The binder covers a long, mostly helical face of O-spanin, a protein from an unclassified Caudoviricetes phage. Nonpolar side chains run along this face between charged and polar ones, with a proline-rich loop beside one end. The binder, an 82-residue minibinder, meets it with three of its four helices and a connecting loop.

Target sequence: MVRSLLFCAALSMLLTACDWPEPETVEKPYPVSVYVPAELRSCPGLPSVPGPDATQRDVADYIVRLHAVAKECKVNLDTVDQILRDHEATVAASREEG

Starting binder: SEDKIIFEKALKIAIEAAEEGKEIDEDFEKEFVDFLEIDISEEEVIEFLNKEFSNKEKQYEFAKKLAKFFEIALEKMKKEIS

Predicted starting complex, target first:
Amino acid sequence: MVRSLLFCAALSMLLTACDWPEPETVEKPYPVSVYVPAELRSCPGLPSVPGPDATQRDVADYIVRLHAVAKECKVNLDTVDQILRDHEATVAASREEG
Amino acid sequence: SEDKIIFEKALKIAIEAAEEGKEIDEDFEKEFVDFLEIDISEEEVIEFLNKEFSNKEKQYEFAKKLAKFFEIALEKMKKEIS
């Protein structure tokens, strides 16, 4: 829900600002469809919970794996966040041109 | 050590969240992020499990709750970026 609202708000600002500006001589900072590599848009799947006959070591290993996966996911999400922030800065700078 | 403090704090917060059905707020998310930034070892986890839980069944149930907590926390972080 919040994700959709933020996207719509950002899009509306772009449309309002560009109602008929003649001419945008350079549109290089135009929001080139924000490219986010597929690997960064998803997290590795969390490891499956061990079966009920798991040993203590199996459980501990599972927790270590949970941590490792979540850490990788966090790194990927931080990278996506940086890409999106850079995109927003580019769009904002383009609007300042007018 | 500071890493051990972060480790235990994060896991205890996960236990509380799972037992109370508490939603993860920004304070819990911060502790979770701190936990993701440290290194942990199998031996440290075993020590924690033996200290906090009296038997293997409780340790197993904790792991299940921890997995659910991680899933929820990561989904929230993904929504904040999207």
């Amino acid at each position: 829900m919040v994700r959709s609202l933020l996207f719509c708000a950002a899009l509306s600002m772009l449309l309002t600002a560009c109602d008929w500006p003649e001419p945008e001589t350079v549109e290089k900072p135009y929001p080139v469809s924000v490219y986010v590599p597929a690997e960064l848009r998803s997290c590795p799947g969390l490891p499956s919970v061990p079966g009920p006959d798991a040993t203590q070591r199996d459980v501990a290993d599972y927790i270590v794996r949970l941590h490792a996966v979540a850490k990788e996911c966090k790194v990927n999400l931080d990278t996506v966040d940086q890409i999106l922030r850079d995109h927003e800065a580019t769009v904002a700078a383009s609007r300042e041109e007018g | 050590s500071e890493d051990k403090i972060i480790f235990e704090k994060a896991l205890k917060i996960a236990i509380e969240a799972a037992e109370e059905g508490k939603e993860i707020d920004e304070d819990f998310e911060k502790e979770f992020v701190d936990f993701l930034e440290i290194d942990i070892s199998e031996e440290e986890v075993i020590e924690f499990l033996n200290k906090e839980f009296s038997n293997k069944e409780k340790q197993y149930e904790f792991a299940k709750k921890l997995a659910k907590f991680f899933e929820i926390a990561l989904e929230k972080m993904k929504k904040e970026i999207s």

Every structure here is computed, and each mutation's effect is deduced from how a prediction model rates the interface, with nothing measured. Mutations always refer to the binder, and each trial is built on and compared with the incumbent, the best design so far.

## Trial 1

What does E23L/E42K/Y60F/K78I do to the starting design? Predicted binding is about the same, so the start remains the incumbent. Binder position 42 loses its salt bridge to target Arg57, but also stops placing a negative charge beside target Asp61, and these effects may offset each other. The binder's Phe60 lacks the hydroxyl that bonded to the target's Pro50 backbone, yet still rests against that loop.

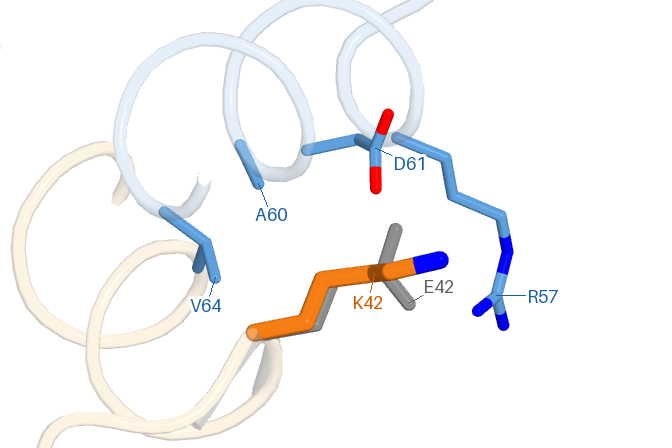
E42K is shown near target Arg57, Ala60, Asp61 and Val64, with the old side chain gray, the new one orange and target residues blue. Dashes in these pictures mark polar contacts in a single prediction; the text counts only contacts that most of the models share.

## Trial 2

How does E37Q/V45M/Y60L/L74M fare? It is predicted to bind about as tightly and is not kept. Binder Leu74 touches target Ala70 and Cys73, and the longer methionine also reaches Cys43, Leu46 and Val69. The binder's Leu60, however, gives up the tyrosine's hydrogen bond. Broader packing at one site need not improve the whole.

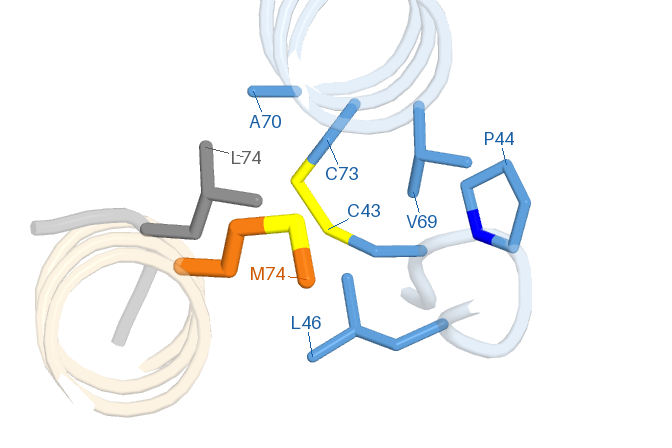
L74M is shown among target Cys43, Leu46, Val69, Ala70 and Cys73.

## Trial 3

What follows from V33K/Q59E/A67P/I81V? The variant is predicted to bind more tightly and becomes the incumbent. Binder Glu59 keeps a hydrogen bond to target Gln56 and adds packing, while Lys33, Pro67 and Val81 touch the target less than their predecessors. Elsewhere, binder Glu37 gains a salt bridge to target Lys74, and binder Ile38 a backbone hydrogen bond to target Lys71. The binder may be seated better, though no single mutation can be credited.

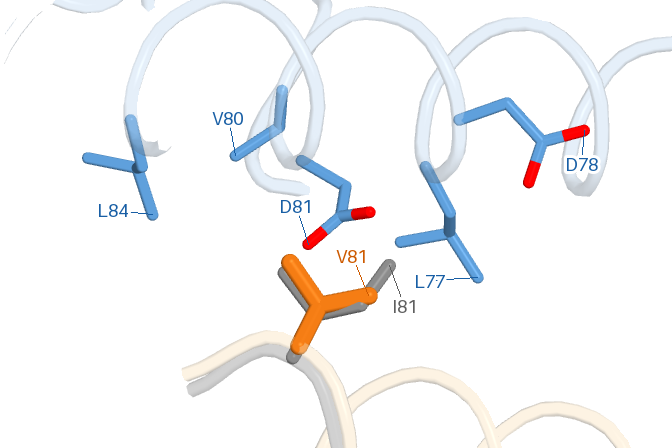
I81V is shown beside target Leu77, Val80, Asp81 and Leu84.

## Trial 4

Does E57K alone matter? Predicted binding hardly moves, and the incumbent stays. Neither side chain holds a steady contact with the target, which probably explains why the charge can be reversed. A salt bridge from binder Glu43 to target Arg57 disappears at no evident cost.

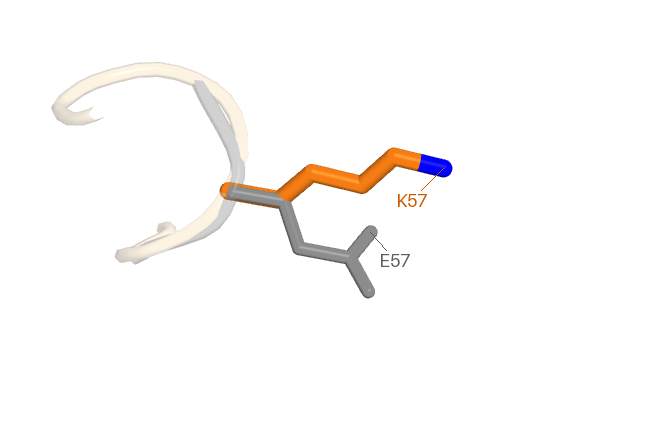
E57K is shown with no target residue near enough to draw.

## Trial 5

What is the effect of N50L? The model predicts essentially unchanged binding, so the mutation is dropped. Binder Asn50 hydrogen-bonds to target Gln56, whereas leucine packs against it. Glutamine offers both an amide and a short hydrocarbon stretch, so either kind of partner seems to serve.

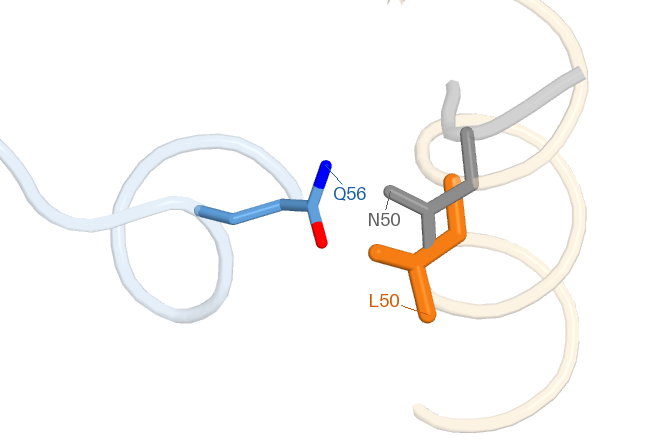
N50L is shown next to target Gln56.

## Trial 6

Where does L36W/D39Q/E59Q/M77I lead? The variant is predicted to bind more weakly and is set aside. Binder Asp39 forms a salt bridge with target Lys71, which neutral glutamine cannot replace. The bulky Trp36 still lies on target Ala70 and Lys74, but nearby the binder loses the Glu37 salt bridge and Ile38's backbone bond to target His67. Disturbance of this polar cluster is a plausible cause.

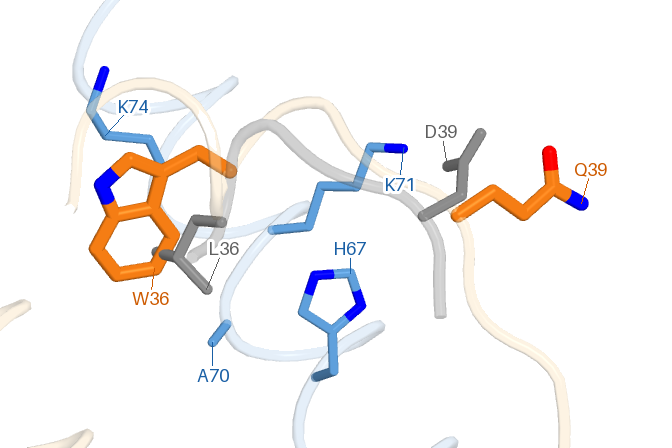
L36W and D39Q are shown with target His67, Ala70, Lys71 and Lys74.

## Trial 7

How does the binder respond to F35L/I38N/I40K/V81I? It is predicted to bind far more weakly, and the model cannot place it reliably. In the incumbent, which stays, Phe35 and Ile38 make backbone bonds to target His67, while Ile40 packs against target Val64 and His67. Polar replacements for both isoleucines may unsettle this loop, but no new contacts can be read to confirm it.

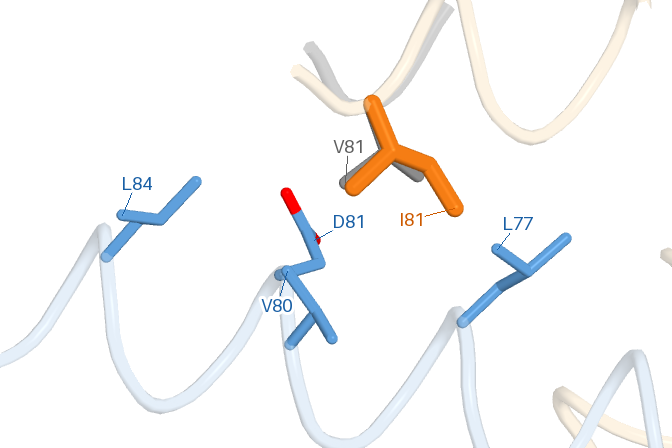
V81I, laid onto the earlier design's pose, is shown near target Leu77, Val80, Asp81 and Leu84.

## Trial 8

What happens with L36K/E37K/Y60H/L66I? Much weaker binding is predicted, with no trustworthy docking, and the variant is discarded. Binder Leu36 and Glu37 both meet target Lys74, so two lysines here would replace packing and attraction with likely repulsion. The mutations at binder positions 60 and 66 alter other contact sites and may contribute.

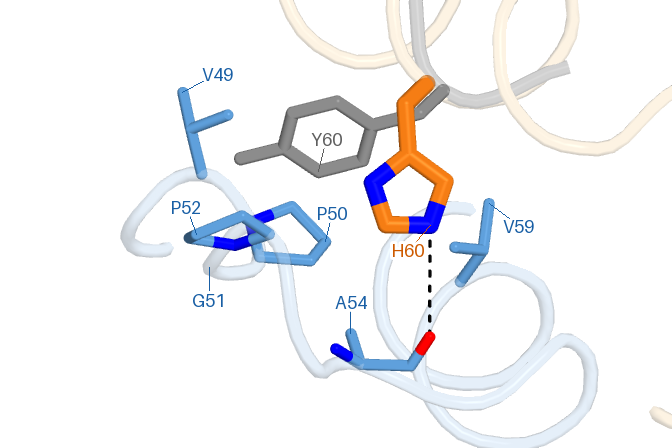
Y60H is shown by target Val49, Pro50, Gly51 and Pro52.

## Trial 9

What comes of I40Y/K56L/K64W/L74Q? This variant is predicted to bind far more weakly, so the incumbent holds. Binder Tyr40 keeps contact with target His67 but loses Val64, and the backbone bond from binder Ile38 to His67 goes too. The binder's Gln74 brings an amide to a nonpolar patch and loses target Ala70, while its Leu56 lacks the lysine's bond to the target's Ala54 backbone. These losses may add up.

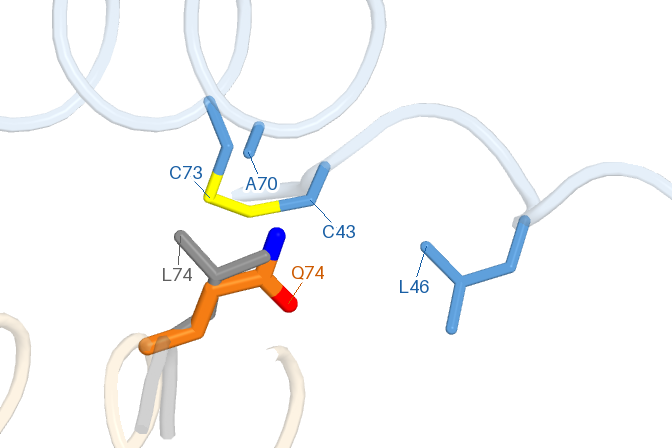
L74Q is shown with target Cys43, Leu46, Ala70 and Cys73.

## Trial 10

How does I38H/I40K/E42Y/N50S compare? Predicted binding falls steeply, the binder's placement becomes uncertain, and nothing is kept. As in trial 7, both loop isoleucines become polar, with a charge where binder Ile40 covered target Val64. Tyr42 also removes the binder's means of forming its salt bridge to target Arg57, though trial 1 tolerated that loss.

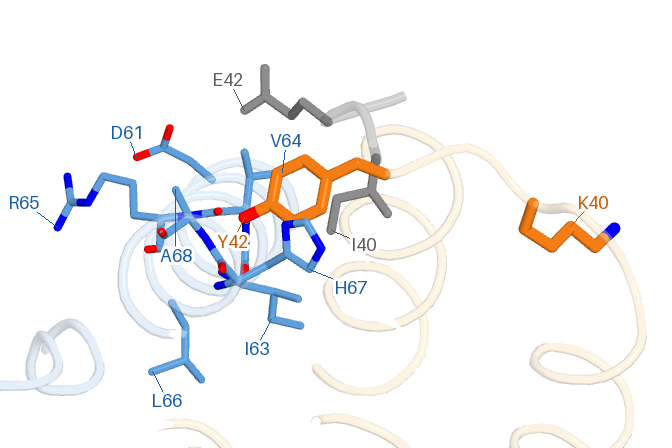
E42Y and I40K, laid onto the earlier design's pose, are shown near target Asp61, Val64 and His67.

## Trial 11

What does V45T/F70N/L74I/K78F bring? It is predicted to bind more weakly and is not adopted. Binder Phe70 covers target Leu66 and Ala70, which the small, polar asparagine only grazes, making this a likely source of the decline. The binder's Thr45 and Ile74 keep their partners, and its Phe78 adds target Arg41 and Cys43 without rescuing the set.

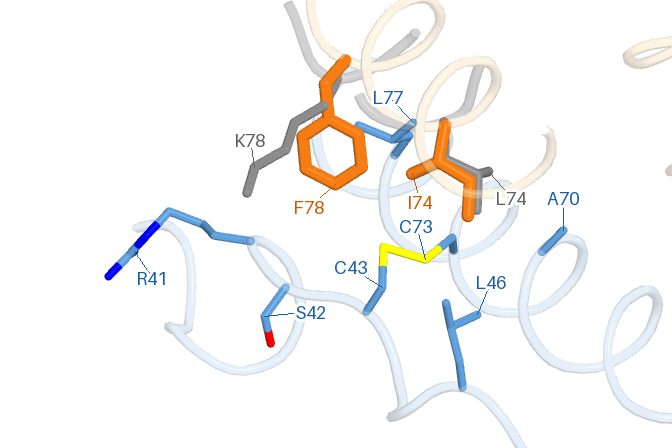
K78F and L74I are shown with target Arg41, Cys43, Ala70, Cys73 and Leu77.

## Trial 12

What changes with E42Q/A63L/M77I/V81A? The variant is predicted to bind about as well as the incumbent, which stays. Binder Gln42 trades the salt bridge to target Arg57 for hydrogen bonds, and binder Leu63 fills out against target Val59, Tyr62 and Ile63. Meanwhile the binder's Ile77 and Ala81 lose target Leu77 and Val80, respectively. Gains and losses may cancel.

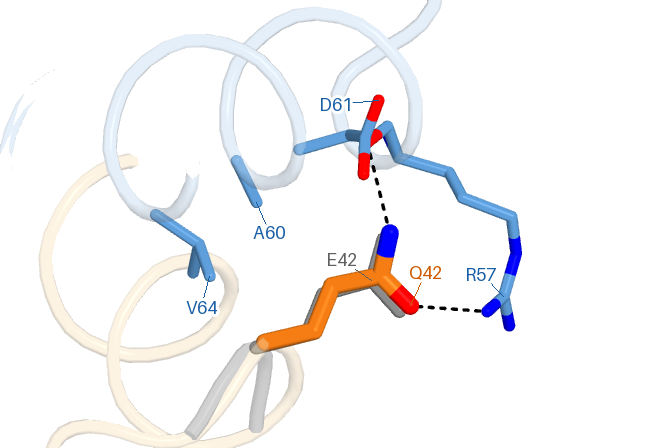
E42Q is shown near target Arg57, Ala60, Asp61 and Val64.

## Trial 13

What is the result of I13L/A17V/E57K/F69I? Tighter binding is predicted, and all four mutations pass into the new incumbent. None steadily touches the target, so direct contacts do not explain the gain. E57K was neutral alone, which suggests that the nonpolar swaps matter, perhaps by adjusting the binder's internal packing. Binder Glu37 adds a backbone bond to target Lys71, and binder Tyr60 regains target Val49.

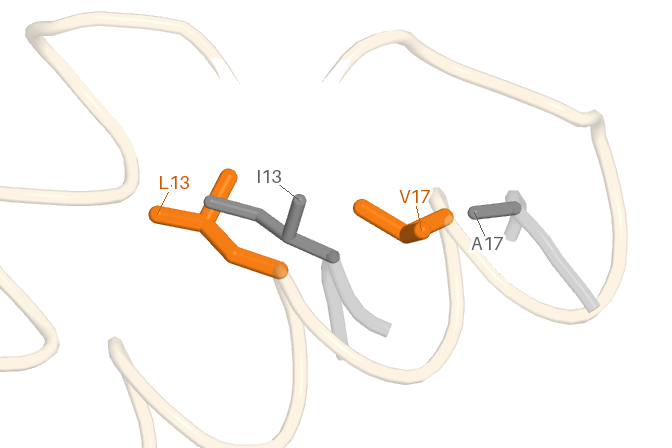
I13L and A17V are shown with no target residue close enough to draw.

## Trial 14

How does I38F/I40L/L49W/V81I perform? It is predicted to bind far more weakly and is dropped, although every replacement is nonpolar. Binder Phe38 keeps the backbone bond to target His67 but loses the one to Lys71. Binder Trp49 exchanges target Ala60 for Val59, and Leu40 retains the isoleucine's partners. These modest shifts hardly account for so large a fall, but side-chain shape may matter in the loop and helix 3.

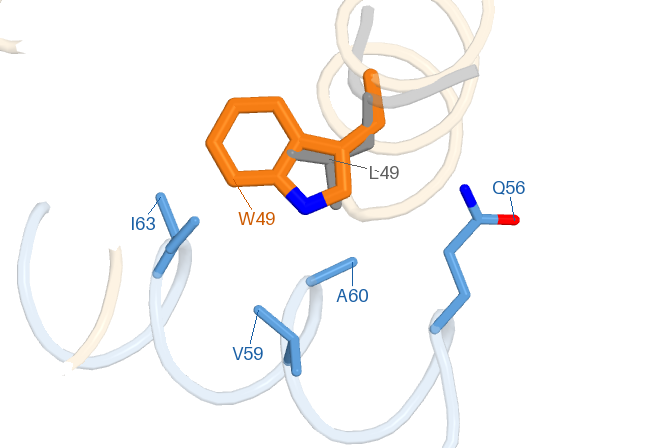
L49W is shown against target Gln56, Val59, Ala60 and Ile63.

## Trial 15

What does A73M do alone? The binder is predicted to bind more tightly, and the mutation joins the incumbent. Neither residue has a steady target contact, so the effect appears indirect. Methionine may fill space within the binder and adjust helix 4, where Pro67 shifts from target Leu66 to Val49 and Lys78 picks up target Cys43.

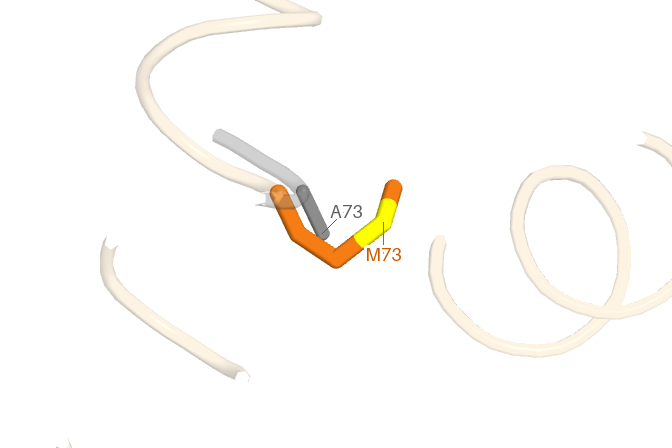
A73M is shown without target residues, none being close enough.

## Trial 16

What follows from L36D/E37Q/I40E/S41Y? The prediction is for far weaker binding, with no dependable arrangement of the complex, so the incumbent stands. Acids replace binder Leu36, which lay on target Ala70, Lys71 and Lys74, and binder Ile40, which covered target Val64. Burying carboxylates is probably costly even near lysines, whose hydrocarbon stems offer a packing surface. E37Q, tolerated in trial 2, now also removes a salt bridge.

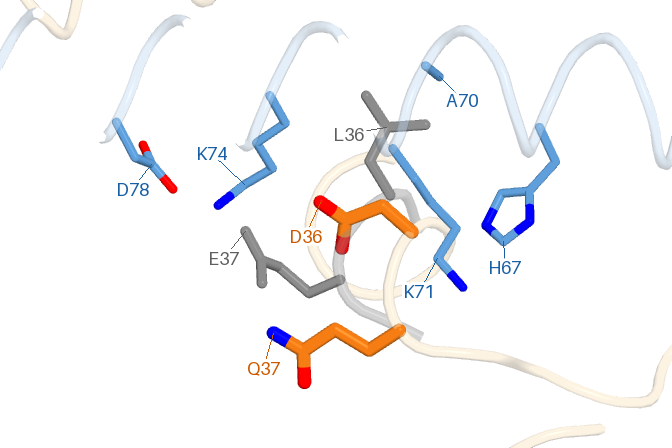
L36D and E37Q are shown near target Ala70, Lys71, Lys74 and Asp78.

## Trial 17

How does L36I/L49M/L74M/M77F turn out? Predicted binding stays level, and the set is not carried forward. Binder Ile36 keeps the leucine's packing partners, and binder Met74 again extends to target Leu46 and Val69. The binder's Phe77 loses target Leu77, and its Glu37 loses both bonds to the target's lysines. Preserved nonpolar coverage may be what makes these swaps tolerable.

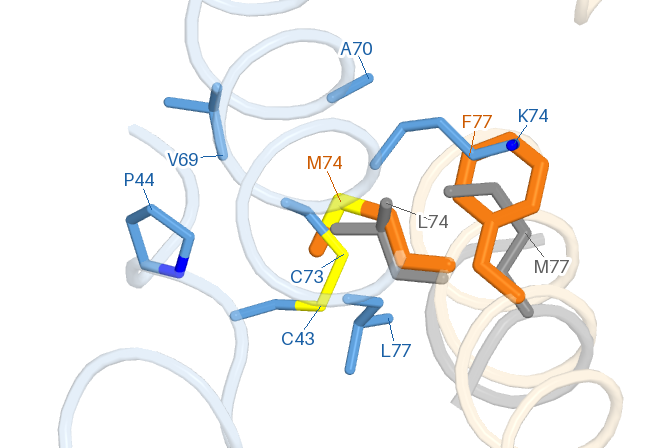
L74M and M77F are shown with target Cys43, Val69, Cys73, Lys74 and Leu77.

## Trial 18

What is the effect of D39N/E42Q/F62M/K64I? The variant is predicted to bind more weakly, leaving the incumbent in place. Binder Asn39 only brushes target Lys71, where aspartate made a salt bridge. Binder Gln42 still hydrogen-bonds to target Arg57, as in the neutral trial 12. Together with trial 6, this points toward the charge at binder position 39, although neither trial isolates it.

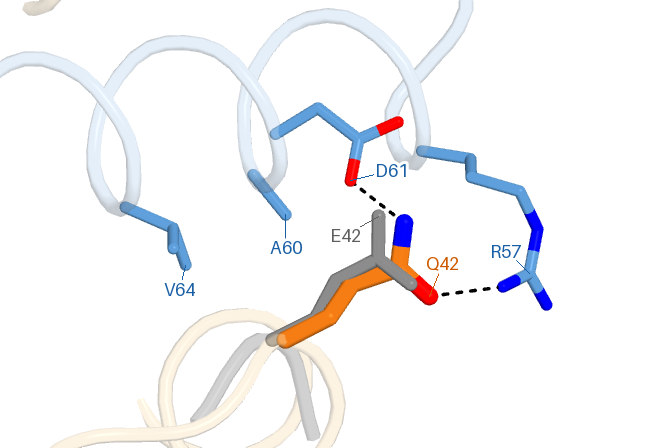
E42Q is shown beside target Arg57, Ala60, Asp61 and Val64.

## Trial 19

What happens with I38W/N50E/Y60M/L66K? Far weaker binding is predicted, the model finds no convincing fit, and the variant is not kept. Binder Leu66 sat against target Ile63 and Leu66, where a lysine's charge would probably be poorly accommodated. The set also puts a large ring in the binder's loop and removes its tyrosine bond to target Pro50, so the cause cannot be narrowed down.

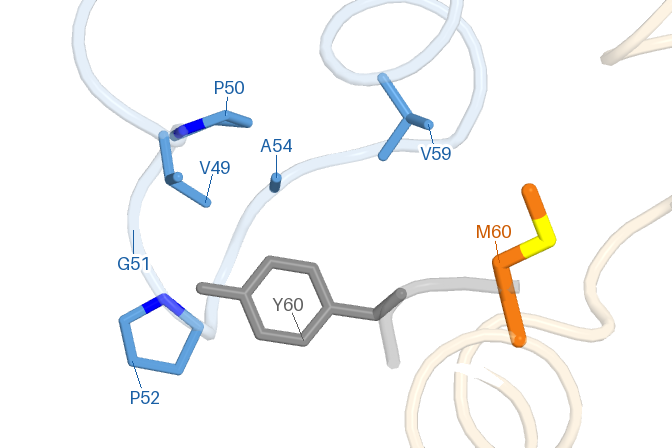
Y60M, laid onto the earlier design's pose, is shown near target Val49, Pro50, Gly51 and Pro52.

## What the target wants

The best design comes from trial 15 and carries I13L/A17V/V33K/E57K/Q59E/A67P/F69I/A73M/I81V. It is predicted to bind far more tightly than the start, with a confidently modelled interface.

Final binder: SEDKIIFEKALKLAIEVAEEGKEIDEDFEKEFKDFLEIDISEEEVIEFLNKEFSNKKKEYEFAKKLPKIFEIMLEKMKKEVS

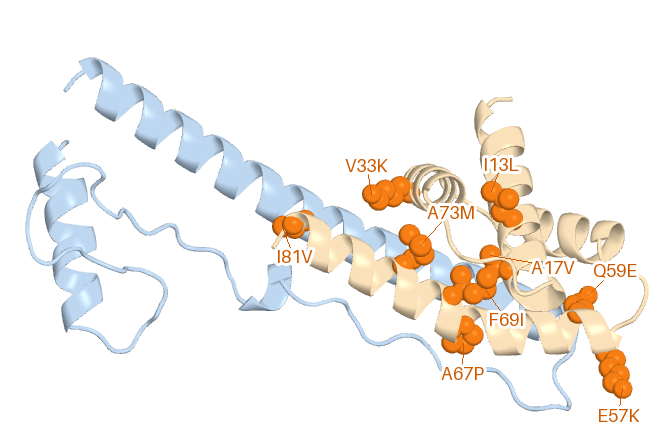
The final complex is shown with the target pale blue, the binder pale orange and side chains that differ from the start as orange spheres.

The predictions favor nonpolar cover along the target's helix. Binder Val45, Leu49, Leu66, Phe70 and Leu74 supply it from target Ala60 to Cys73, and Leu36 lies on target Ala70 and the neighboring lysines. Similar side chains are tolerated at binder positions 36, 45, 49 and 74, as are phenylalanine and leucine in place of Tyr60 against the target's proline-rich loop.

They also favor keeping the binder's Ile38, Asp39 and Ile40, which provide backbone bonds to target His67 and Lys71, a salt bridge to Lys71 and packing on Val64. Every variant altering either isoleucine is predicted to bind far more weakly, though always with other mutations present. The binder's salt bridges from Glu37 and Glu42, and its hydrogen bond from Asn50, look more negotiable.

The changes to avoid, on these predictions, are charged or polar residues at binder positions 36, 40, 66, 70 and 74, loss of the acid at 39, and perhaps large rings in and around the loop. Extra contacts alone do not ensure a predicted gain, while nonpolar changes away from the interface, such as A73M, can deliver one.